Antibody replacements at the surface of a SIN3-like protein

The starting design is an antibody Fv whose heavy chain (HC) and light chain (LC) sit over a loop and neighbouring helices of paired amphipathic helix protein SIN3 4-like. All structures and binding outcomes here come from computation, not experiment.

Target sequence: MSGSSSANNVISTDDTLVYLDEIKDAFKDEVEKFNDFIEIMRDFKERRIDVEDVASRVKELFKEHEELLMKFNNYLPDEYKISPQ

Starting design: VH: EVQLQESGPSLVKPSQTLSLTCSVTGDSISSDMWSWIRKFPGNKLEYMGYIKYDGSTYYHPSLKSRISITRDTSKNQHYLQLSSVTTEDTATYYCANGGLDYWGEGTLVTVSA VL: DIVLTQSPATLSVTPGDSVSLSCRASQSVYFFFHWYQQKSHESPRLLIKYADDLESGIPSRFSGSGSGTDFTLSINSVETEDFGMYFCQQSYKRPYTFGGGTKLEIK

In silico complex, binder last:
């Protein structure tokens, strides 16, 4: 995912996998929302959408999961950090 | 297979508007973002801007006053207009998708009096 | 704007040599970094996306590495069809920018 840094706070592959599991668990009764998240990430990786689209769609998708939303910010450049509703 | 083809005039006079068409086959233009890139003499590449799936656009700040990227989904085409051209706009113009994994063949546009 | 500086400007090699091309960014672009090849009279061709992800259809002798500000394109055992221009590109912050290119030419 985006957000790897050469500074002291490198996000590891293991950290990303844990976060994905948290998202999956949060949406365990709403599997379509987890699929929506995966599709947002795929569209961004394929450059079919831009970072503004990602921020907007993730904010809406995680509107009832503020902790997950704040963790998503770890993967965004500072100028694109998402504020809670 | 996605294919892109640029078309338009190869010679444009200073102060005129450069107008190019990108025709896309093999996929709907509504499924991607679509970019214009130009290559100047001397091998300098410039990312000019893009149009998104919903018709919204992004333009390079140095071009924002002169550039327009539009589309016609029924013709599966997108378009570049660059107004008030000078000889410094002479370049090979390419259209591409958002990921820049599909490029048109490029078209050389010369701006000359 | 994020400036990408490619070095060397020209690299002269004999087929069979292994080479590395460097690109440095003026600020971190993390892994939002891509490599393109452009042969004479052709359109650019995506080689490596996201620093190290080899594009489908590109020979395995090409590889990419690096993150942040320092990126390398490696070609193991250069073949005659590999000669041409190589450009790096960042997609982290708009306006997206390209490097000035490295010309790979036959010695």
């Amino acid at each position: 995912m985006s957000g790897s840094s050469s500074a002291n706070n490198v996000i590891s592959t293991d950290d990303t996998l844990v976060y994905l599991d948290e998202i999956k668990d949060a949406f365990k009764d709403e599997v379509e929302k987890f699929n929506d998240f995966i599709e947002i990430m795929r569209d961004f990786k394929e450059r079919r959408i831009d970072v503004e689209d990602v921020a907007s769609r993730v904010k809406e998708l995680f509107k009832e999961h503020e902790e997950l939303l704040m963790k998503f910010n770890n993967y965004l450049p500072d100028e694109y950090k998402i504020s809670p509703q | 297979e996605v294919q892109l083809q640029e078309s338009g005039p190869s010679l444009v006079k200073p102060s005129q508007t450069l107008s190019l068409t990108c025709s896309v086959t093999g996929d709907s233009i509504s499924s991607d973002m679509w970019s214009w890139i130009r290559k100047f003499p001397g091998n300098k590449l410039e990312y000019m801007g893009y149009i998104k799936y919903d018709g919204s656009t992004y333009y390079h700040p140095s071009l924002k006053s002169r550039i327009s990227i539009t589309r016609d989904t029924s013709k599966n085409q997108h378009y570049l207009q660059l107004s008030s051209v000078t000889t410094e706009d002479t370049a090979t113009y390419y259209c591409a998708n958002g990921g820049l994994d599909y490029w048109g063949e490029g078209t050389l546009v010369t701006v000359s009096a | 704007d994020i400036v990408l500086t490619q070095s060397p400007a020209t690299l002269s090699v004999t087929p069979g040599d292994s080479v590395s091309l460097s690109c440095r960014a003026s600020q971190s672009v993390y892994f939002f970094f891509h490599w393109y090849q452009q042969k004479s009279h052709e359109s650019p061709r995506l080689l490596i996306k996201y620093a190290d992800d080899l594009e489908s259809g590109i020979p395995s002798r090409f590889s990419g590495s690096g993150s942040g500000t320092d990126f390398t394109l490696s070609i193991n055992s250069v073949e005659t069809e590999d000669f041409g221009m190589y450009f790096c590109q960042q997609s982290y912050k708009r306006p997206y920018t390209f490097g000035g290119g490295t010309k790979l030419e036959i010695k």

Numbering runs sequentially along each chain. The HC meets the target between Arg47 and Arg57, while the LC reaches the target's N-terminus, Phe44, Lys45, Arg47, Asp50, Glu52, Pro77 and Glu79. Each round alters the best design so far, called the template.

What follows from HC Y53E with G98Q, when Tyr53 touches target Ile49, Asp53 and Arg57 and the Gly98 backbone hydrogen-bonds to target Arg47? Predicted affinity falls. No reliable pose emerges, so contacts cannot explain the loss.

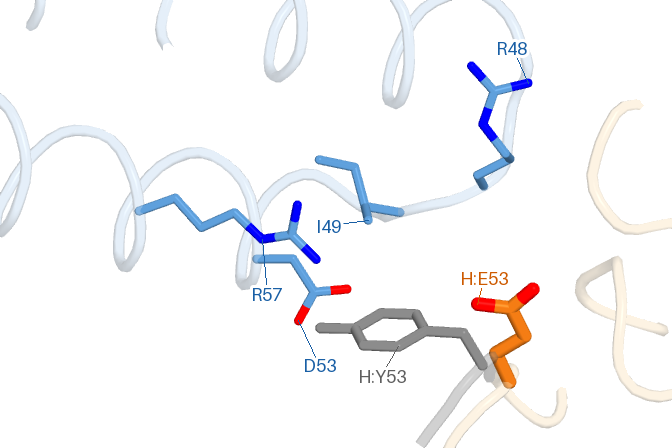
HC Y53E beside target Ile49, Asp53 and Arg57, with the old side chain gray, the new one orange and the target blue. Here and below, any dashes link polar atoms that lie close in one sampled model; the text counts only contacts that most of the models share.

HC Lys52 forms salt bridges with target Asp50 and Asp53, and LC Ser91 grazes target Arg47. How does HC K52Y with LC S91G fare? Predicted affinity falls, and the model cannot place the antibody with confidence. Losing the positive charge may contribute.

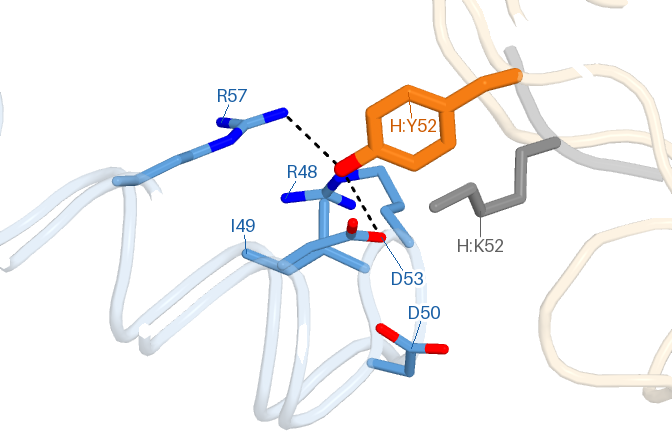
HC K52Y near target Ile49, Asp50 and Asp53.

What about HC M33I with G98E, where Met33 rests against target Arg48 and Ile49 and Gly98 bonds to target Arg47? Predicted affinity falls sharply. With no trustworthy pose, the cause stays open.

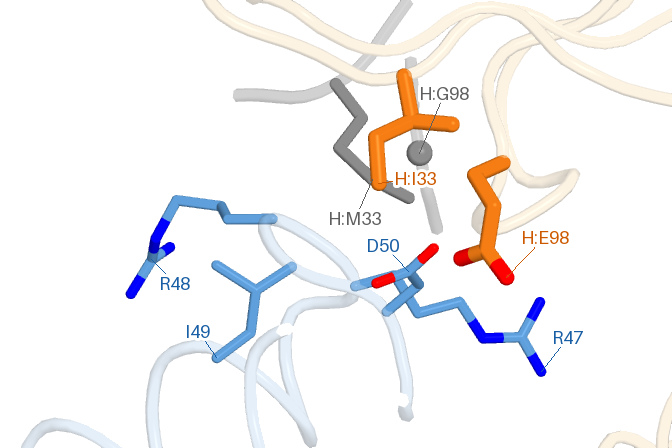
HC M33I and G98E with target Arg47 through Asp50.

LC Tyr30 lies against target Ser4. What does Y30L do? Predicted affinity rises, and this design becomes the template. Leu30 settles against target Tyr75 instead, whose ring probably offers a better nonpolar partner than a small polar serine.

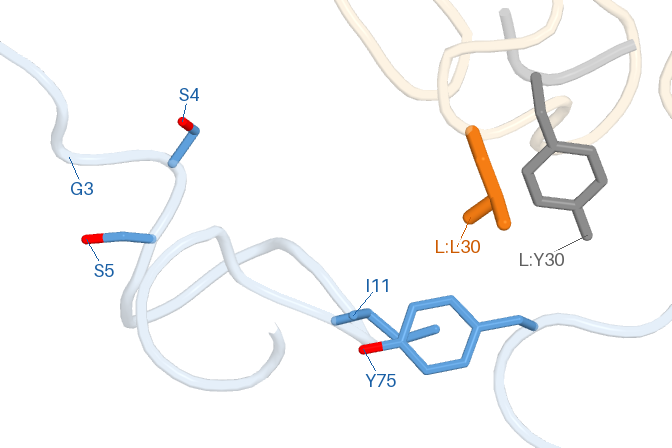
LC Y30L with target Ser4, Ile11 and Tyr75.

LC Asp53 now only brushes target Lys45, while LC Arg94 pairs with target Asp50 and Glu52 and hydrogen-bonds to Tyr80. Where do LC D53Y and R94M lead? They bring a steep fall in predicted affinity and no dependable pose. Removing the arginine's charge is a plausible cause, though it is not tested alone.

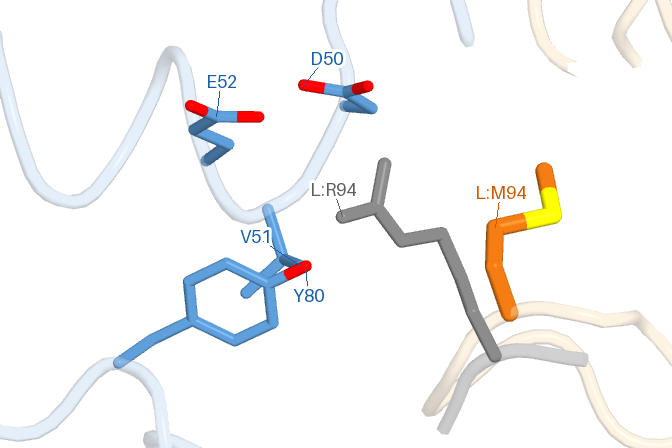
LC R94M beside target Asp50, Glu52 and Tyr80.

What if the same LC Asp53 undergoes D53E, together with LC A51I at a position lacking steady target contact? Predicted affinity rises, and both replacements join the template. Glu53 forms a salt bridge with target Lys45, Ile51 still has no steady partner, and HC Met33 gains contact with target Arg47. Glutamate's longer reach may help, but the two effects are not separated.

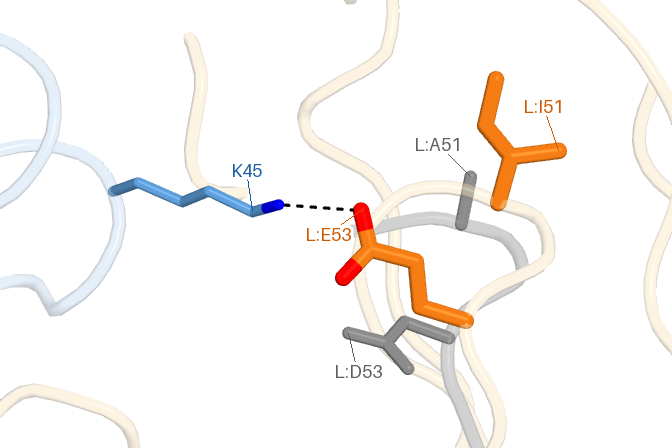
LC D53E and A51I with target Lys45.

How does HC G98A with LC R94H compare, given Gly98's bond to target Arg47 and Arg94's links to target Asp50, Glu52 and Tyr80? Predicted affinity falls. His94 keeps the Tyr80 hydrogen bond but neither salt bridge, and Ala98 makes no lasting contact. Either loss could matter.

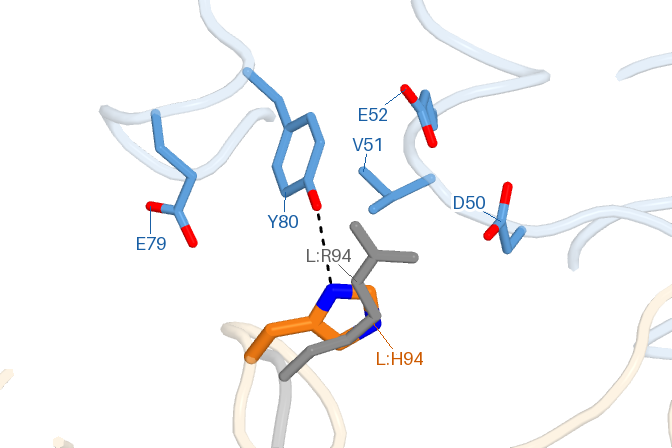
LC R94H near target Asp50, Glu52 and Tyr80.

HC Asp32 skims target Arg47 and Arg48, and LC Leu30 leans on target Ile11 and Tyr75. What comes of HC D32N with LC L30V? Predicted affinity holds about level, so the template stays. Both new residues touch the target only lightly. Target Arg47 trades its hydrogen bond with HC Gly98 for bonds with LC Ser91 and Tyr96, perhaps offsetting the looser packing.

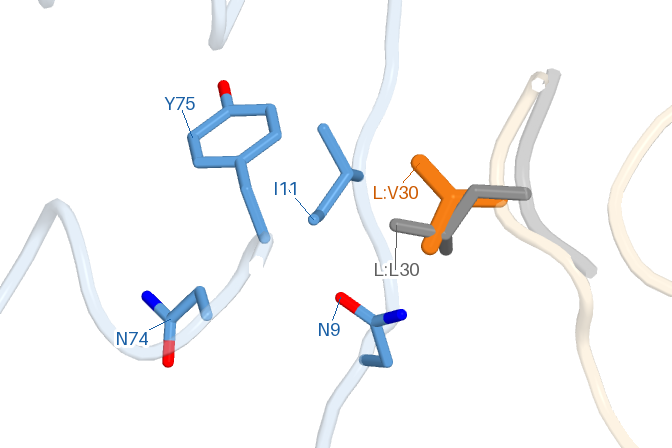
LC L30V with target Asn9, Ile11 and Tyr75.

What is the effect of LC Y92L, where the tyrosine lies on target Leu76 and Pro77 and hydrogen-bonds to the Leu76 backbone? Predicted affinity falls. Leu92 finds no stable contact, and LC Leu30 loses target Tyr75. The ring and hydroxyl apparently anchor this edge as leucine cannot.

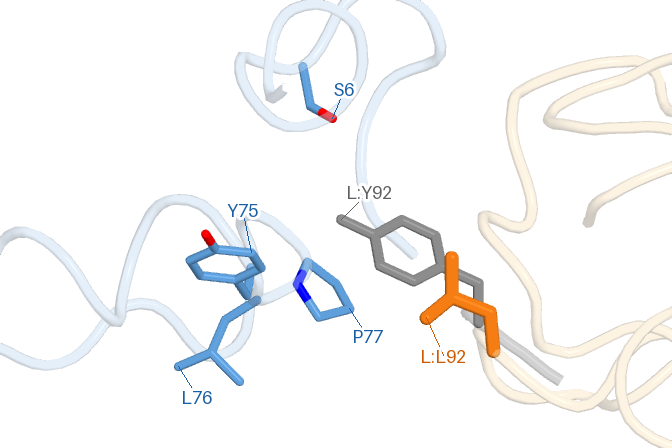
LC Y92L beside target Tyr75, Leu76 and Pro77.

HC Lys52 still bridges target Asp50 and Asp53. What happens with K52N alone? This round sees predicted affinity fall. Asn52 hydrogen-bonds to Asp50, but the salt bridges vanish, as does packing of HC Met33 on target Arg47 and HC Tyr53 on target Asp53. A short neutral amide seems a poor match for this acidic pair.

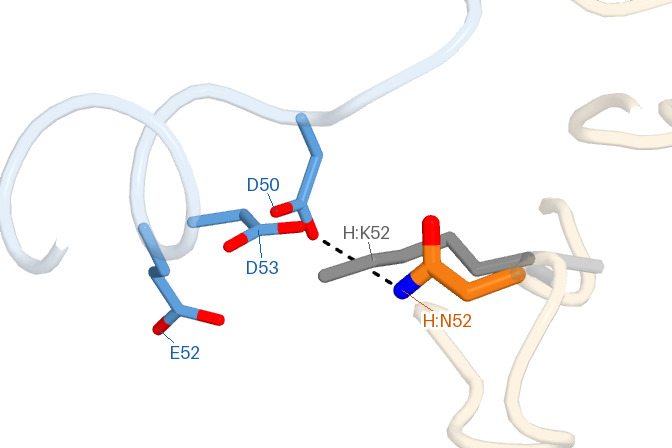
HC K52N with target Asp50, Glu52 and Asp53.

LC Tyr96 makes glancing contact with target Arg47. What does Y96D bring? Predicted affinity rises, and the replacement is carried forward. Asp96 forms a salt bridge with Arg47, and LC Arg94 adds packing against target Val51 and Glu52. Giving the target's arginine an opposite charge probably explains the gain.

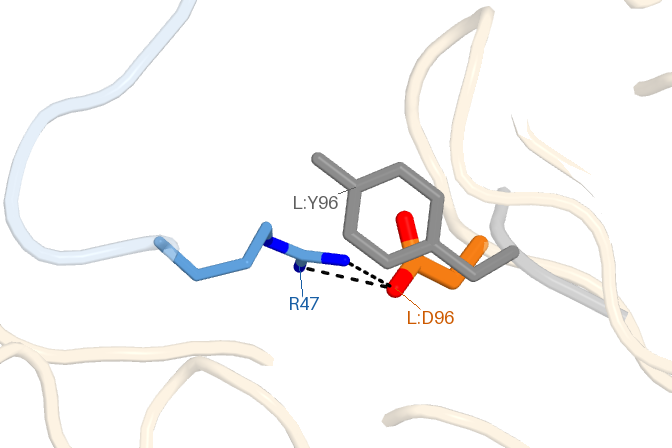
LC Y96D beside target Arg47.

Does HC S31T matter, where the serine just reaches target Arg48? Predicted affinity is essentially unchanged, and the template is kept. Thr31 touches Arg48 just as faintly, so its added methyl group appears to find little to do.

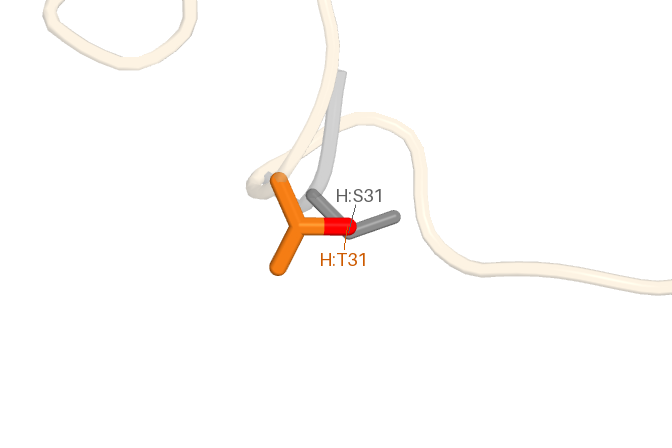
HC S31T, with no target residue near enough to draw.

And HC S31D with K52Y, changing both that serine near target Arg48 and the lysine that bridges target Asp50 and Asp53? Predicted affinity falls a long way. Asp31 hardly meets Arg48, while Tyr52 lies against target Ile49, Asp50 and Asp53, hydrogen-bonding to Asp53 and the Asp50 backbone. HC Met33 and Tyr53 lose some packing, and LC Arg94 loses its bridge to Asp50. Neutral contacts probably cannot repay the lost charge pairs, although Asp31 may share the blame.

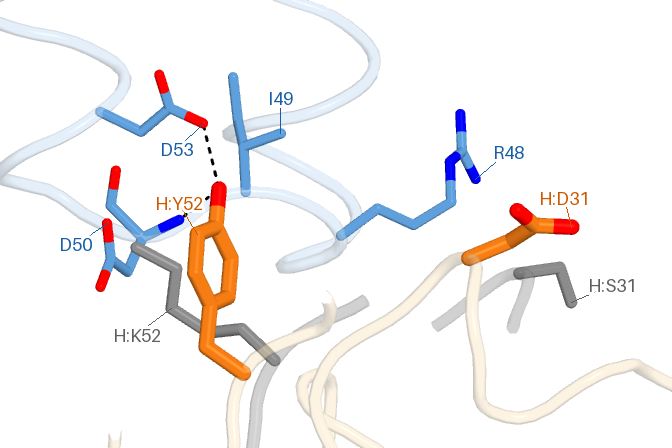
HC K52Y and S31D with target Arg48, Ile49, Asp50 and Asp53.

How does LC L30T turn out, with Leu30 resting on target Tyr75? Predicted affinity falls. Thr30 merely brushes target Asn8 and Asn9, the pose shifts, and LC Tyr92 and Arg94 lose target Leu76 and Val51, respectively. Threonine resembles valine in size, so its polarity may be the problem.

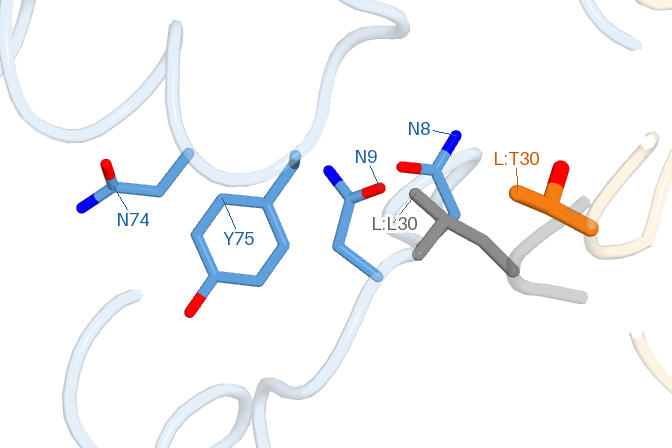
LC L30T near target Asn8, Asn9 and Tyr75.

LC Phe31 grazes target Ser4, while LC Tyr50 lies along target Lys45 and hydrogen-bonds to its backbone. What do LC F31L and Y50W do together? Predicted affinity falls. Leu31 has no steady contact, and Trp50 keeps the packing without the hydrogen bond. The missing hydroxyl may matter, but so may the lost phenyl ring.

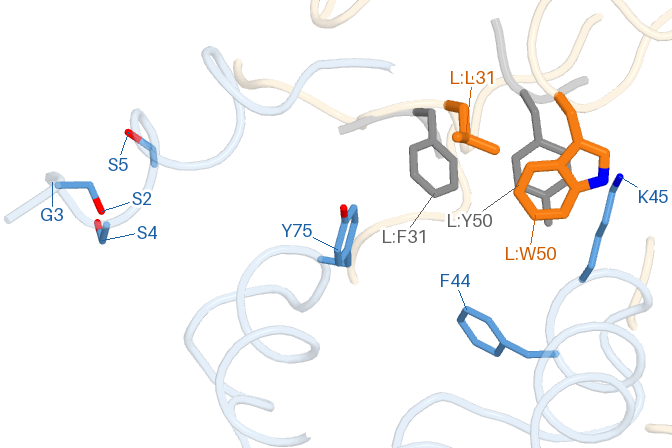
LC Y50W and F31L with target Ser4, Phe44 and Lys45.

What results from LC L30N with E53D, where Leu30 touches target Tyr75 and Glu53 pairs with target Lys45? The result is a fall in predicted affinity. Asn30 only skims target Asn9, the shorter LC Asp53 loses the salt bridge, and contacts with target Leu76 and Val51 slip away. Both added polarity and reduced reach probably contribute.

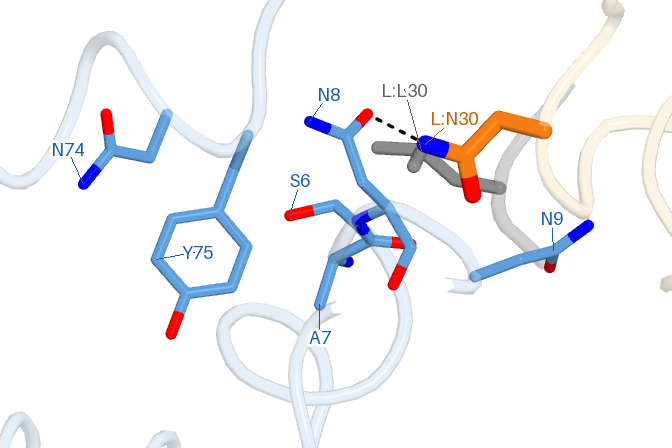
LC L30N beside target Asn9 and Tyr75.

The best design overall carries LC Y30L, A51I, D53E and Y96D with an unchanged HC. Its predicted affinity is far above that of the start, and its interface is modelled with confidence.

Final design: VH: EVQLQESGPSLVKPSQTLSLTCSVTGDSISSDMWSWIRKFPGNKLEYMGYIKYDGSTYYHPSLKSRISITRDTSKNQHYLQLSSVTTEDTATYYCANGGLDYWGEGTLVTVSA VL: DIVLTQSPATLSVTPGDSVSLSCRASQSVLFFFHWYQQKSHESPRLLIKYIDELESGIPSRFSGSGSGTDFTLSINSVETEDFGMYFCQQSYKRPDTFGGGTKLEIK

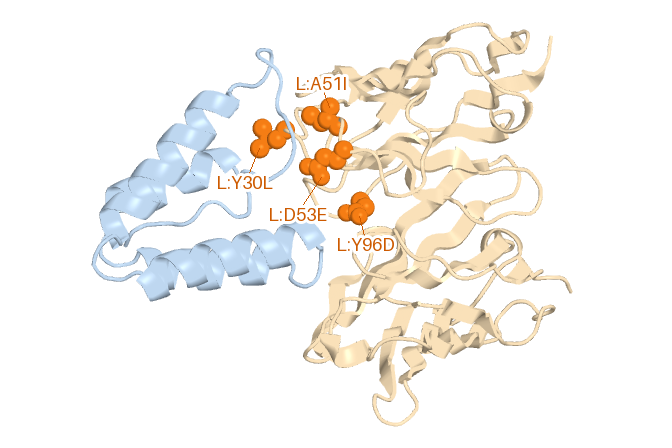
The final complex, with the target pale blue, the binder pale orange and side chains that differ from the start as orange spheres.

The predictions favor matched charges: positive HC Lys52 and LC Arg94 facing the target's Asp50, Glu52 and Asp53, an acid at LC 96 for target Arg47, and the longer acid, glutamate, at LC 53 for target Lys45. They also favor nonpolar leucine at LC 30 against target Tyr75, and tyrosines at LC 92 and probably LC 50 that both pack and bond to the target backbone. HC Met33, Tyr50 and Tyr53 and LC Phe32 and Lys93 supply further contacts.

Single replacements give the clearest evidence, at HC 52 and LC 30, 92 and 96. The predictions argue against neutralizing the salt bridges, putting small polar residues at LC 30 or removing those tyrosines. Larger residues at HC Gly98 also warrant caution, though each comes paired with another replacement.